A binder for this site on the thioredoxin domain-containing protein of a Flavobacteriales bacterium faces mixed chemistry. A helical surface presents a hydrophobic phenylalanine and methionine beside a charged glutamate, while neighboring loops offer aromatic rings, a cysteine and polar backbone groups. All structures here are predicted, and every effect on binding is judged from the computed interface rather than measured.

Target sequence: MKHLFHLSALTLSLLFTACSSNAQQPSKSAPSPAATRIDVIQFHSEHRCETCLNIEAMTKEVLNTGFAVQMKDGTFTFRLVNVEEEANEKVAEEFGAYGTALFLHVHKNGKDEKIDLTEWAFMHASDAAAFKAELTQKLRAKL

Starting nanobody (VHH): QVQLVESGGGLVQPGRSLRLSCAASGYTFIIILMAWYRQAPGKQRELVASILDSGTTKYADSVKGRFTISRDNGKNTVYLQMNSLKPEDTAVYYCNVVDGNYWGQGTQVTVSS

Modelled complex:
């Protein structure tokens, strides 16, 4: 009785196993397309000037209101990095960020590009509407 | 009290060099972004060069390869080395601290034979 059930279950399992083995495609299907990822990274020291805080606020607003879909699906991320924290030493060194900086880290077509926006951000931070419009354009150009 | 004190302007012949300095006082921290601007007669003020606390620089196309911006973070002082000066470099040169929008009074540079 148990052997006949095992033989019938084995036959059904063999059919399911064969179907499952032959249907196992997700890992071997066409490679996933190279997805664009853009990490927006703001580096800072312990001292945070008024312009520094304003840049953070405007950058977050652009990402969360103009790119909410990309933020949700991981196409865009935002990272705030204190360069004086020991845990951040490696990422700070990777970007050469020994103080204040704003970067786009673009991963596209199997390549990566670090774009330093720091000088631009400081020079334009006093005009919030222009800053946000221009940052939006810069981000869209990298998609 | 924030003060910016520029020096090093003057009258020079074309092809000569000048070095501008700007000392910023009234700060207890390293200034993040310092810049040199210039304003020629009848023209709008334009960015010449900028430098971050990290030492990262940016230049106007018209001065690339001829001018070098540098800084001493311990003194909050910014410098502009101006080589191969041309008549079109004639302007009042202004030091700027971007955060808070502070400006020096300017130093005249005149390039003339």
């Amino acid at each position: 009785m148990k052997h006949l059930f095992h033989l019938s279950a084995l036959t059904l399992s063999l059919l399911f196993t064969a179907c499952s083995s032959n249907a196992q495609q997700p890992s071997k299907s066409a490679p996933s397309p190279a997805a664009t990822r853009i990490d927006v990274i703001q580096f800072h020291s312990e001292h945070r000037c008024e312009t520094c805080l304003n840049i953070e606020a405007m950058t977050k607003e652009v990402l969360n209101t103009g790119f909410a879909v990309q933020m949700k699906d991981g196409t865009f991320t935002f990272r705030l990095v204190n360069v004086e924290e020991e845990a951040n030493e490696k990422v700070a060194e990777e970007f050469g960020a020994y103080g204040t900086a704003l970067f786009l880290h673009v991963h596209k077509n199997g390549k990566d590009e670090k774009i330093d926006l720091t000088e631009w951000a400081f020079m334009h931070a006093s005009d919030a509407a222009a800053f946000k419009a221009e940052l939006t354009q810069k981000l869209r150009a990298k998609l | 009290q924030v003060q910016l004190v520029e020096s090093g302007g003057g009258l020079v012949q074309p092809g000569r060099s000048l070095r501008l300095s700007c000392a910023a006082s009234g700060y207890t921290f390293i200034i993040i972004l310092m810049a040199w601007y210039r304003q020629a007669p009848g023209k709008q003020r334009e960015l010449v060069a900028s430098i971050l606390d990290s030492g990262t620089t940016k230049y106007a196309d018209s001065v690339k390869g001829r001018f070098t911006i540098s800084r001493d973070n311990g003194k909050n002082t910014v410098y502009l080395q101006m080589n191969s000066l041309k008549p079109e470099d004639t302007a009042v040169y202004y030091c700027n601290v971007v955060d808070g929008n502070y400006w020096g009074q300017g130093t005249q540079v005149t390039v003339s034979s």

Numbering is sequential along each chain and follows no antibody scheme. In the starting design, our first baseline, binder Ile32, Leu33, Leu47 and Val98 cover the patch formed by target Phe122 and Met123. Binder Ser50 and Lys58 engage target Glu119, and binder Asp99 hydrogen-bonds to target Thr51.

The first design, L33Y with S50R, is strongly disfavored by the calculation. Binder Leu33 in CDR1 lies against target Glu119, Phe122 and Met123, while Ser50 in CDR2 hydrogen-bonds to the glutamate. The variant has no reliable pose, perhaps because the larger side chains crowd this helix.

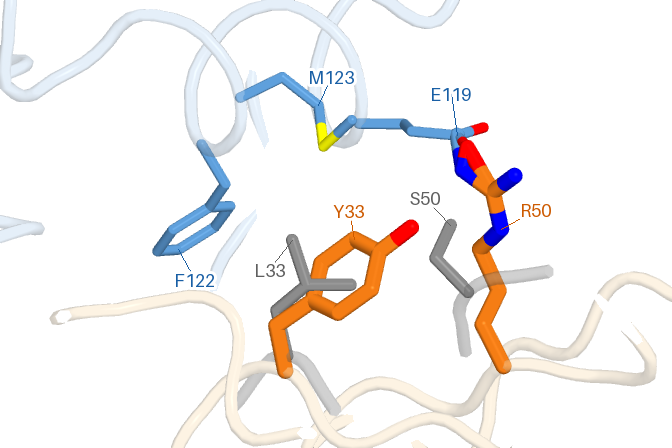
L33Y and S50R, with old side chains in gray, new ones in orange, and target Glu119, Phe122 and Met123 in blue. Only one of the repeated predictions is pictured each time, with dashes for its possible hydrogen bonds; some don't hold up in repeat predictions, and the text doesn't count them.

With K58D and D99H, the modelled interface deteriorates sharply. Binder Lys58 forms a salt bridge with target Glu119, which an aspartate would probably repel, and histidine replaces the binder's hydrogen-bonding partner for target Thr51. No dependable complex emerges.

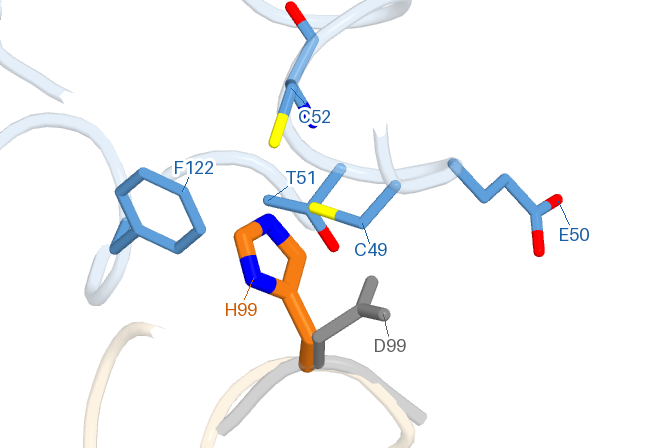
D99H superimposed on the baseline pose, near target Cys49 and Thr51.

I32V with L33M makes the modelled interaction much weaker. Binder Ile32 sits among target Cys49, Thr100 and Phe122, with Leu33 next along CDR1. Both substitutions stay hydrophobic, yet the docking becomes uncertain, suggesting that shape matters here.

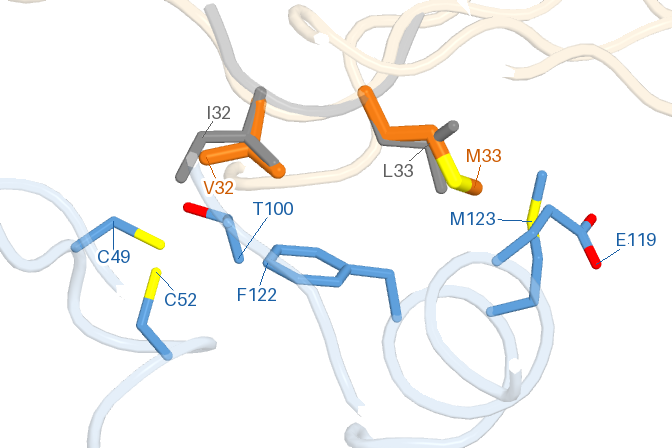
I32V and L33M overlaid on the baseline pose, with target Cys49, Thr100, Phe122 and Met123.

The calculation heavily disfavors D53N with D99K. Binder Asp53 only grazes target Gly99 and Thr100, so replacing Asp99, which bonds to target Thr51, seems the likelier cause, though there is no trustworthy pose to check.

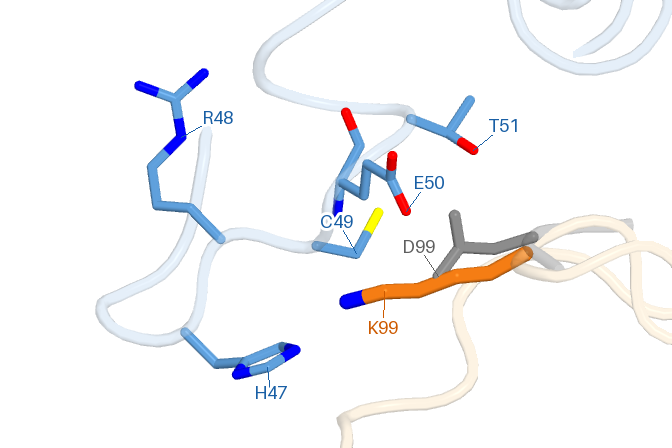
D99K placed on the baseline pose, beside target Arg48, Cys49 and Thr51.

With F29Y and T56S, the modelled interface improves, and this becomes the baseline. Tyr29 in CDR1 rests on target His47 just as phenylalanine does, while Ser56 in CDR2 gives up a marginal contact with target Asp116. These contacts do not explain the gain.

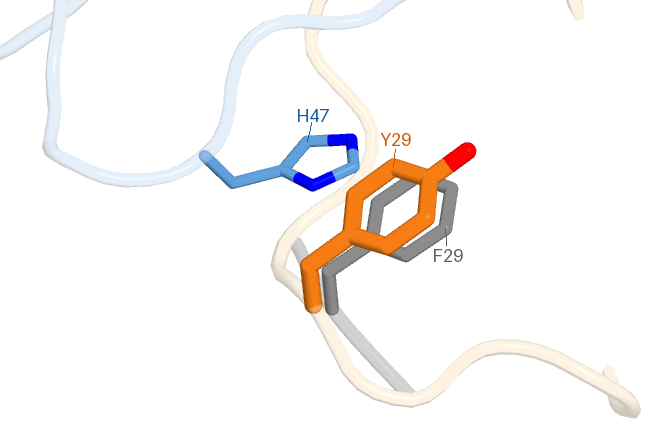
F29Y beside target His47.

L52W with D53F leaves the modelled interaction far weaker. In CDR2, Leu52 leans on target Thr118, and Asp53 skims target Gly99 and Thr100. Two aromatic rings may be too much for this space, and the variant finds no convincing placement.

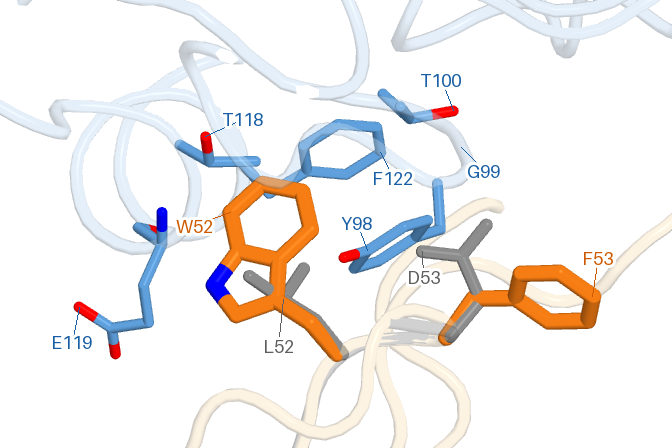
L52W and D53F overlaid on the baseline pose, near target Gly99, Thr100 and Thr118.

Y29N with G100V is strongly disfavored. Binder Asn29 still meets target His47, but Val100 in CDR3 loses glycine's faint contact with target Thr51. The adjacent binder Asp99 also loses its hydrogen bonds to Thr51 and its contact with target Cys49, suggesting that CDR3 shifts.

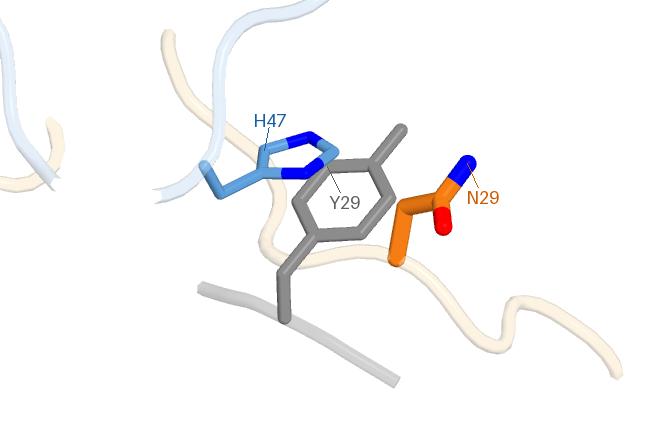
Y29N next to target His47.

Combining L33H and A35L makes the modelled interface deteriorate badly, leaving the pose unresolved. Histidine puts a polar ring where binder Leu33 covers target Phe122 and Met123. Binder Ala35 only just reaches that methionine, but there may be no room for leucine.

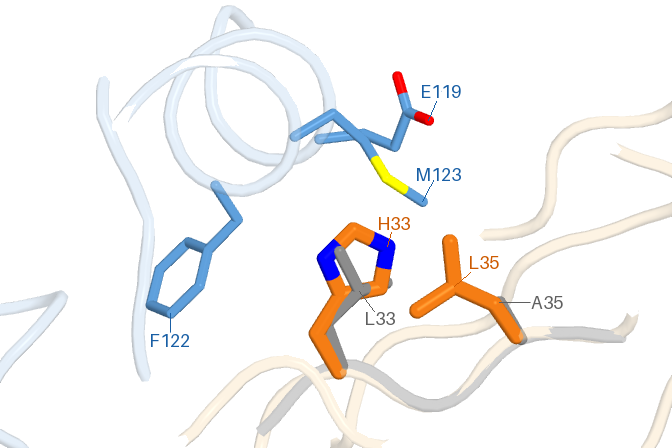
L33H and A35L superimposed on the baseline pose, with target Phe122 and Met123.

The modelled interaction gets much weaker with I32M and S50M. Binder Ile32 fits against target Cys49, Thr100 and Phe122, while Ser50 in this baseline lightly brushes target Glu119 and Met123. Longer, flexible side chains may suit these spaces poorly, though no reliable structure confirms it.

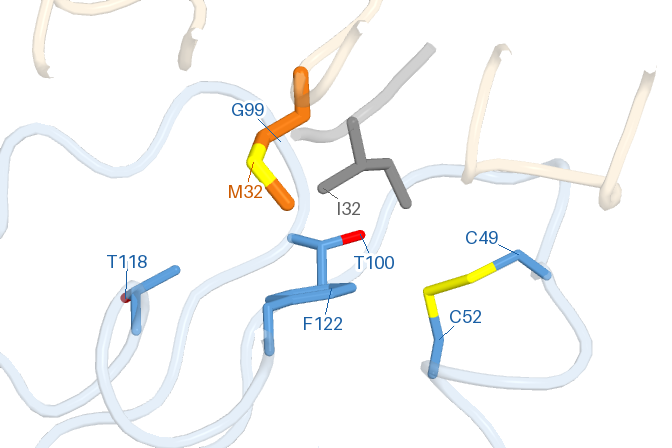
I32M among target Cys49, Thr100 and Phe122.

T28V with K58R is favored by the calculation, and both are carried forward. Binder position 28 has no persistent target contact before or after. In CDR2, Lys58 touches target Glu119 without a salt bridge in the current baseline, whereas Arg58 forms one. Its broad guanidinium group plausibly helps, although the substitution is not tested alone.

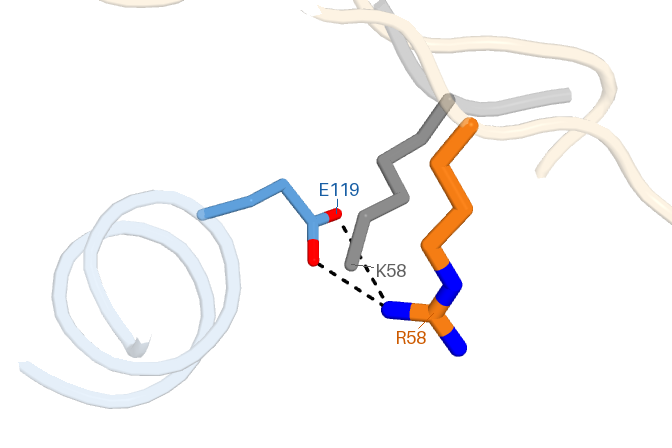
K58R beside target Glu119.

With D53S and V98Q, the modelled interface deteriorates greatly and loses a definite pose. Binder Asp53 hardly reaches target Thr100, but Val98 in CDR3 sits on target Phe122 and Met123, where a polar amide is probably a poor match.

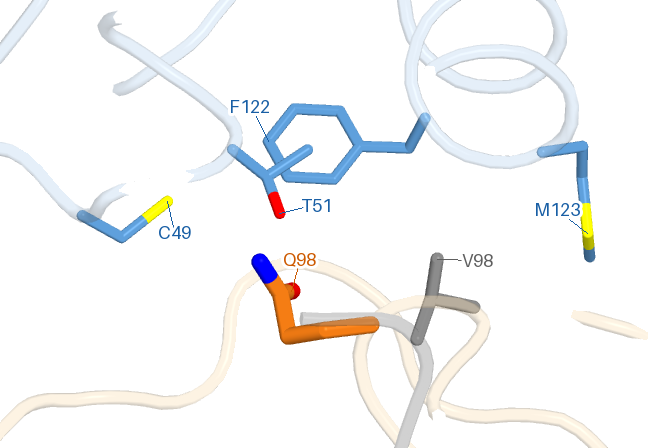
V98Q placed on the baseline pose, near target Phe122 and Met123.

L33M with L52F is heavily disfavored. Binder Met33 keeps target Phe122 and Met123 but loses Glu119, while binder Phe52 adds Phe122 to its contacts with target Thr118 and Glu119. Further contacts appear at target Cys49, Gly99 and Thr100, yet binder Val98 leaves Met123. The additions apparently cannot offset disturbed packing on the helix.

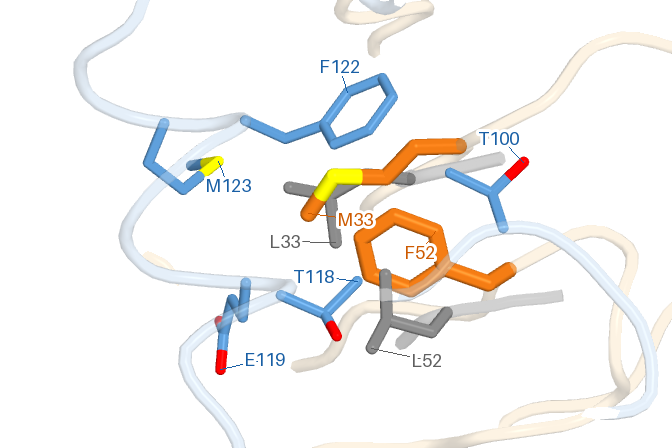
L33M and L52F with target Thr118, Glu119, Phe122 and Met123.

Y29S with D99K gives a far weaker modelled interaction and no credible docking. Serine removes the binder's ring from target His47, and lysine replaces the carboxylate bonded to target Thr51 with a long, positive side chain. Either could be responsible.

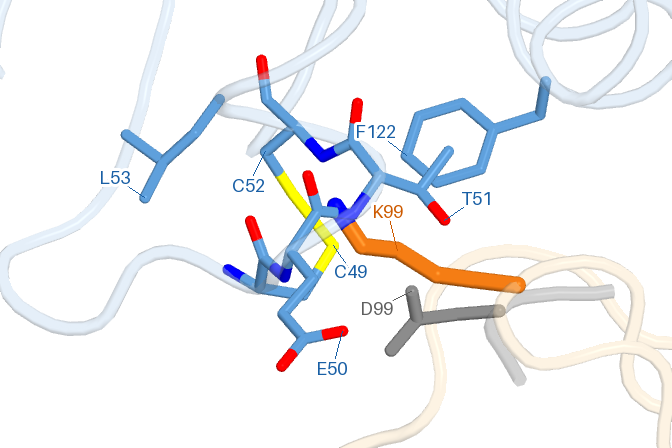
D99K overlaid on the baseline pose, with target Cys49, Thr51 and Phe122.

I30R with D99Q makes the modelled interaction stronger and sets a new baseline. In CDR1, Ile30 has no stable contact, but Arg30 lies against target Tyr98 and hydrogen-bonds to its backbone. Binder Gln99 gives up the bonds to target Thr51, keeps Cys49 and gains Phe122. Binder Tyr29 now also reaches target Arg48 and Cys49, and binder Ile32 reaches target Gly99. The Thr51 bonds are therefore dispensable in this combination, perhaps because CDR1 engages the target loops more broadly.

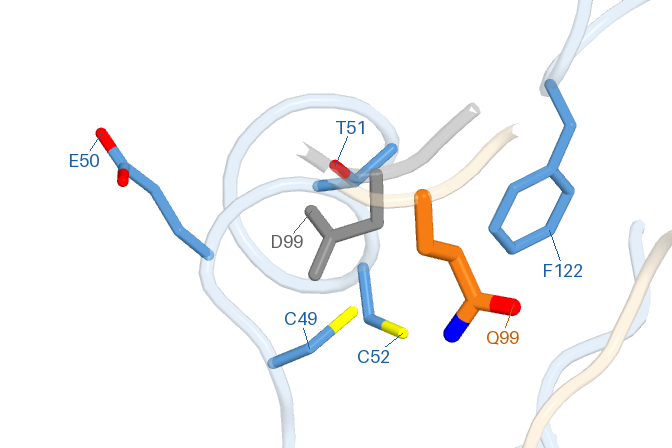
D99Q near target Cys49, Thr51 and Phe122.

The calculation strongly disfavors Y29F with S54R. In CDR2, Ser54 touches target Tyr98, whereas Arg54 meets target Phe103, forms a salt bridge with Asp116 and hydrogen-bonds to Thr118. However, binder Phe29 keeps only target Cys49, losing His47 and Arg48, and binder Leu33 loses target Phe122. Those losses seem to outweigh the new polar bonds.

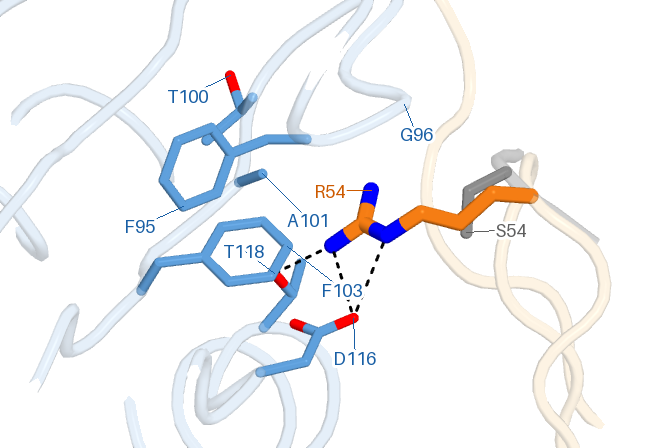
S54R with target Phe103, Asp116 and Thr118.

Under V28N and Y29N, the modelled interface deteriorates markedly. Binder position 28 loses its glancing contact with target His47, and Asn29 retains target Cys49 but not His47 or Arg48. A short amide probably cannot span this loop as tyrosine does.

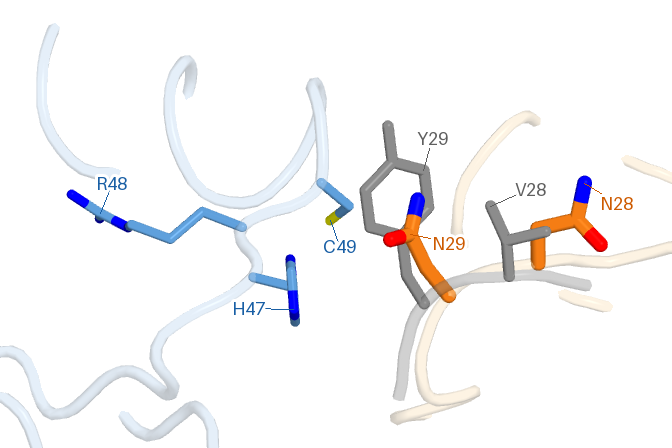
V28N and Y29N beside target His47, Arg48 and Cys49.

Pairing Y29F with L33D makes the modelled interaction much weaker, with no settled pose. Binder Tyr29, which spans target His47 to Cys49, loses its hydroxyl. Aspartate at binder position 33 is probably the costlier change, putting negative charge where leucine meets target Glu119, Phe122 and Met123.

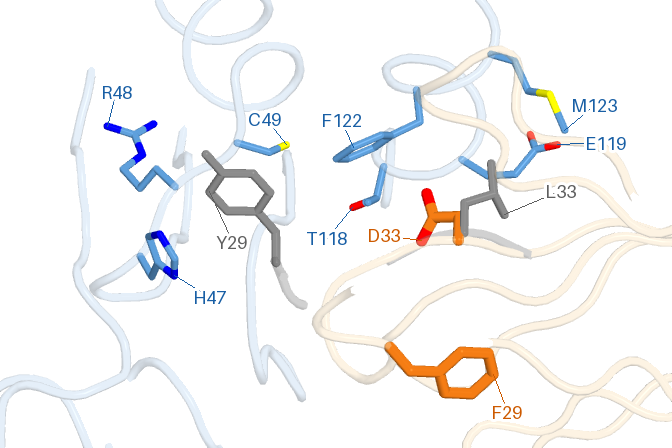
Y29F and L33D superimposed on the baseline pose, with target His47, Glu119, Phe122 and Met123.

R30Y with V98M is sharply disfavored. It removes the binder arginine that bonds to the backbone of target Tyr98 and lengthens the compact valine resting on target Phe122 and Met123. Either could spoil the fit, and the predicted pose is too uncertain to say which.

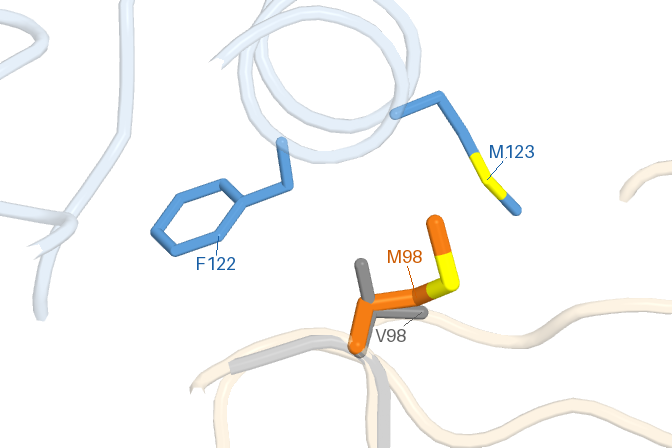
V98M overlaid on the baseline pose, beside target Phe122 and Met123.

The best design is the baseline established by I30R and D99Q, which also carries T28V, F29Y, T56S and K58R. Its modelled interaction is far stronger than that of the start, and its interface is predicted with confidence.

Final sequence: QVQLVESGGGLVQPGRSLRLSCAASGYVYRIILMAWYRQAPGKQRELVASILDSGSTRYADSVKGRFTISRDNGKNTVYLQMNSLKPEDTAVYYCNVVQGNYWGQGTQVTVSS

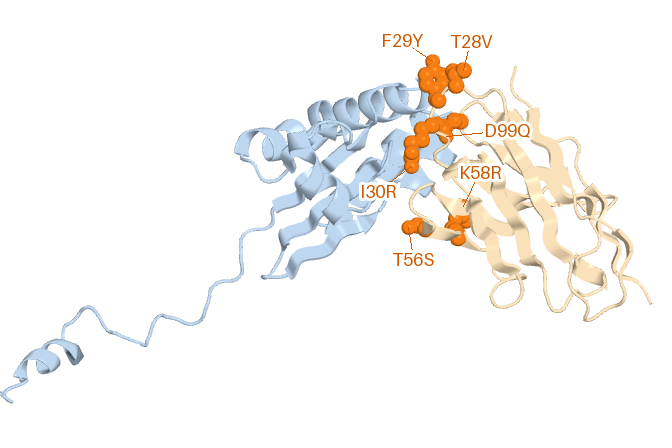
The final complex, with the target in pale blue, the binder in pale orange and side chains that differ from the start as orange spheres.

For this target, the predictions favor a closely fitted aliphatic center: binder Ile32, Leu33, Leu47 and Val98 over target Phe122 and Met123, with binder Leu52 against target Thr118 and Glu119. Beside it, they favor a small hydrogen-bond donor at binder position 50 and arginine at 58, both engaging that glutamate. Along the loops, the preferred combination has binder Tyr29 across target His47 to Cys49, binder Arg30 on target Tyr98, and a neutral binder Gln99 against target Cys49 and Phe122.

Because substitutions come in pairs, individual preferences remain inferences. Still, the calculations consistently disfavor designs that reshape the aliphatic center or make it polar, shrink binder position 29, or put lysine or histidine at binder position 99. New contacts elsewhere are not predicted to pay off when the packing on target Phe122 and Met123 suffers.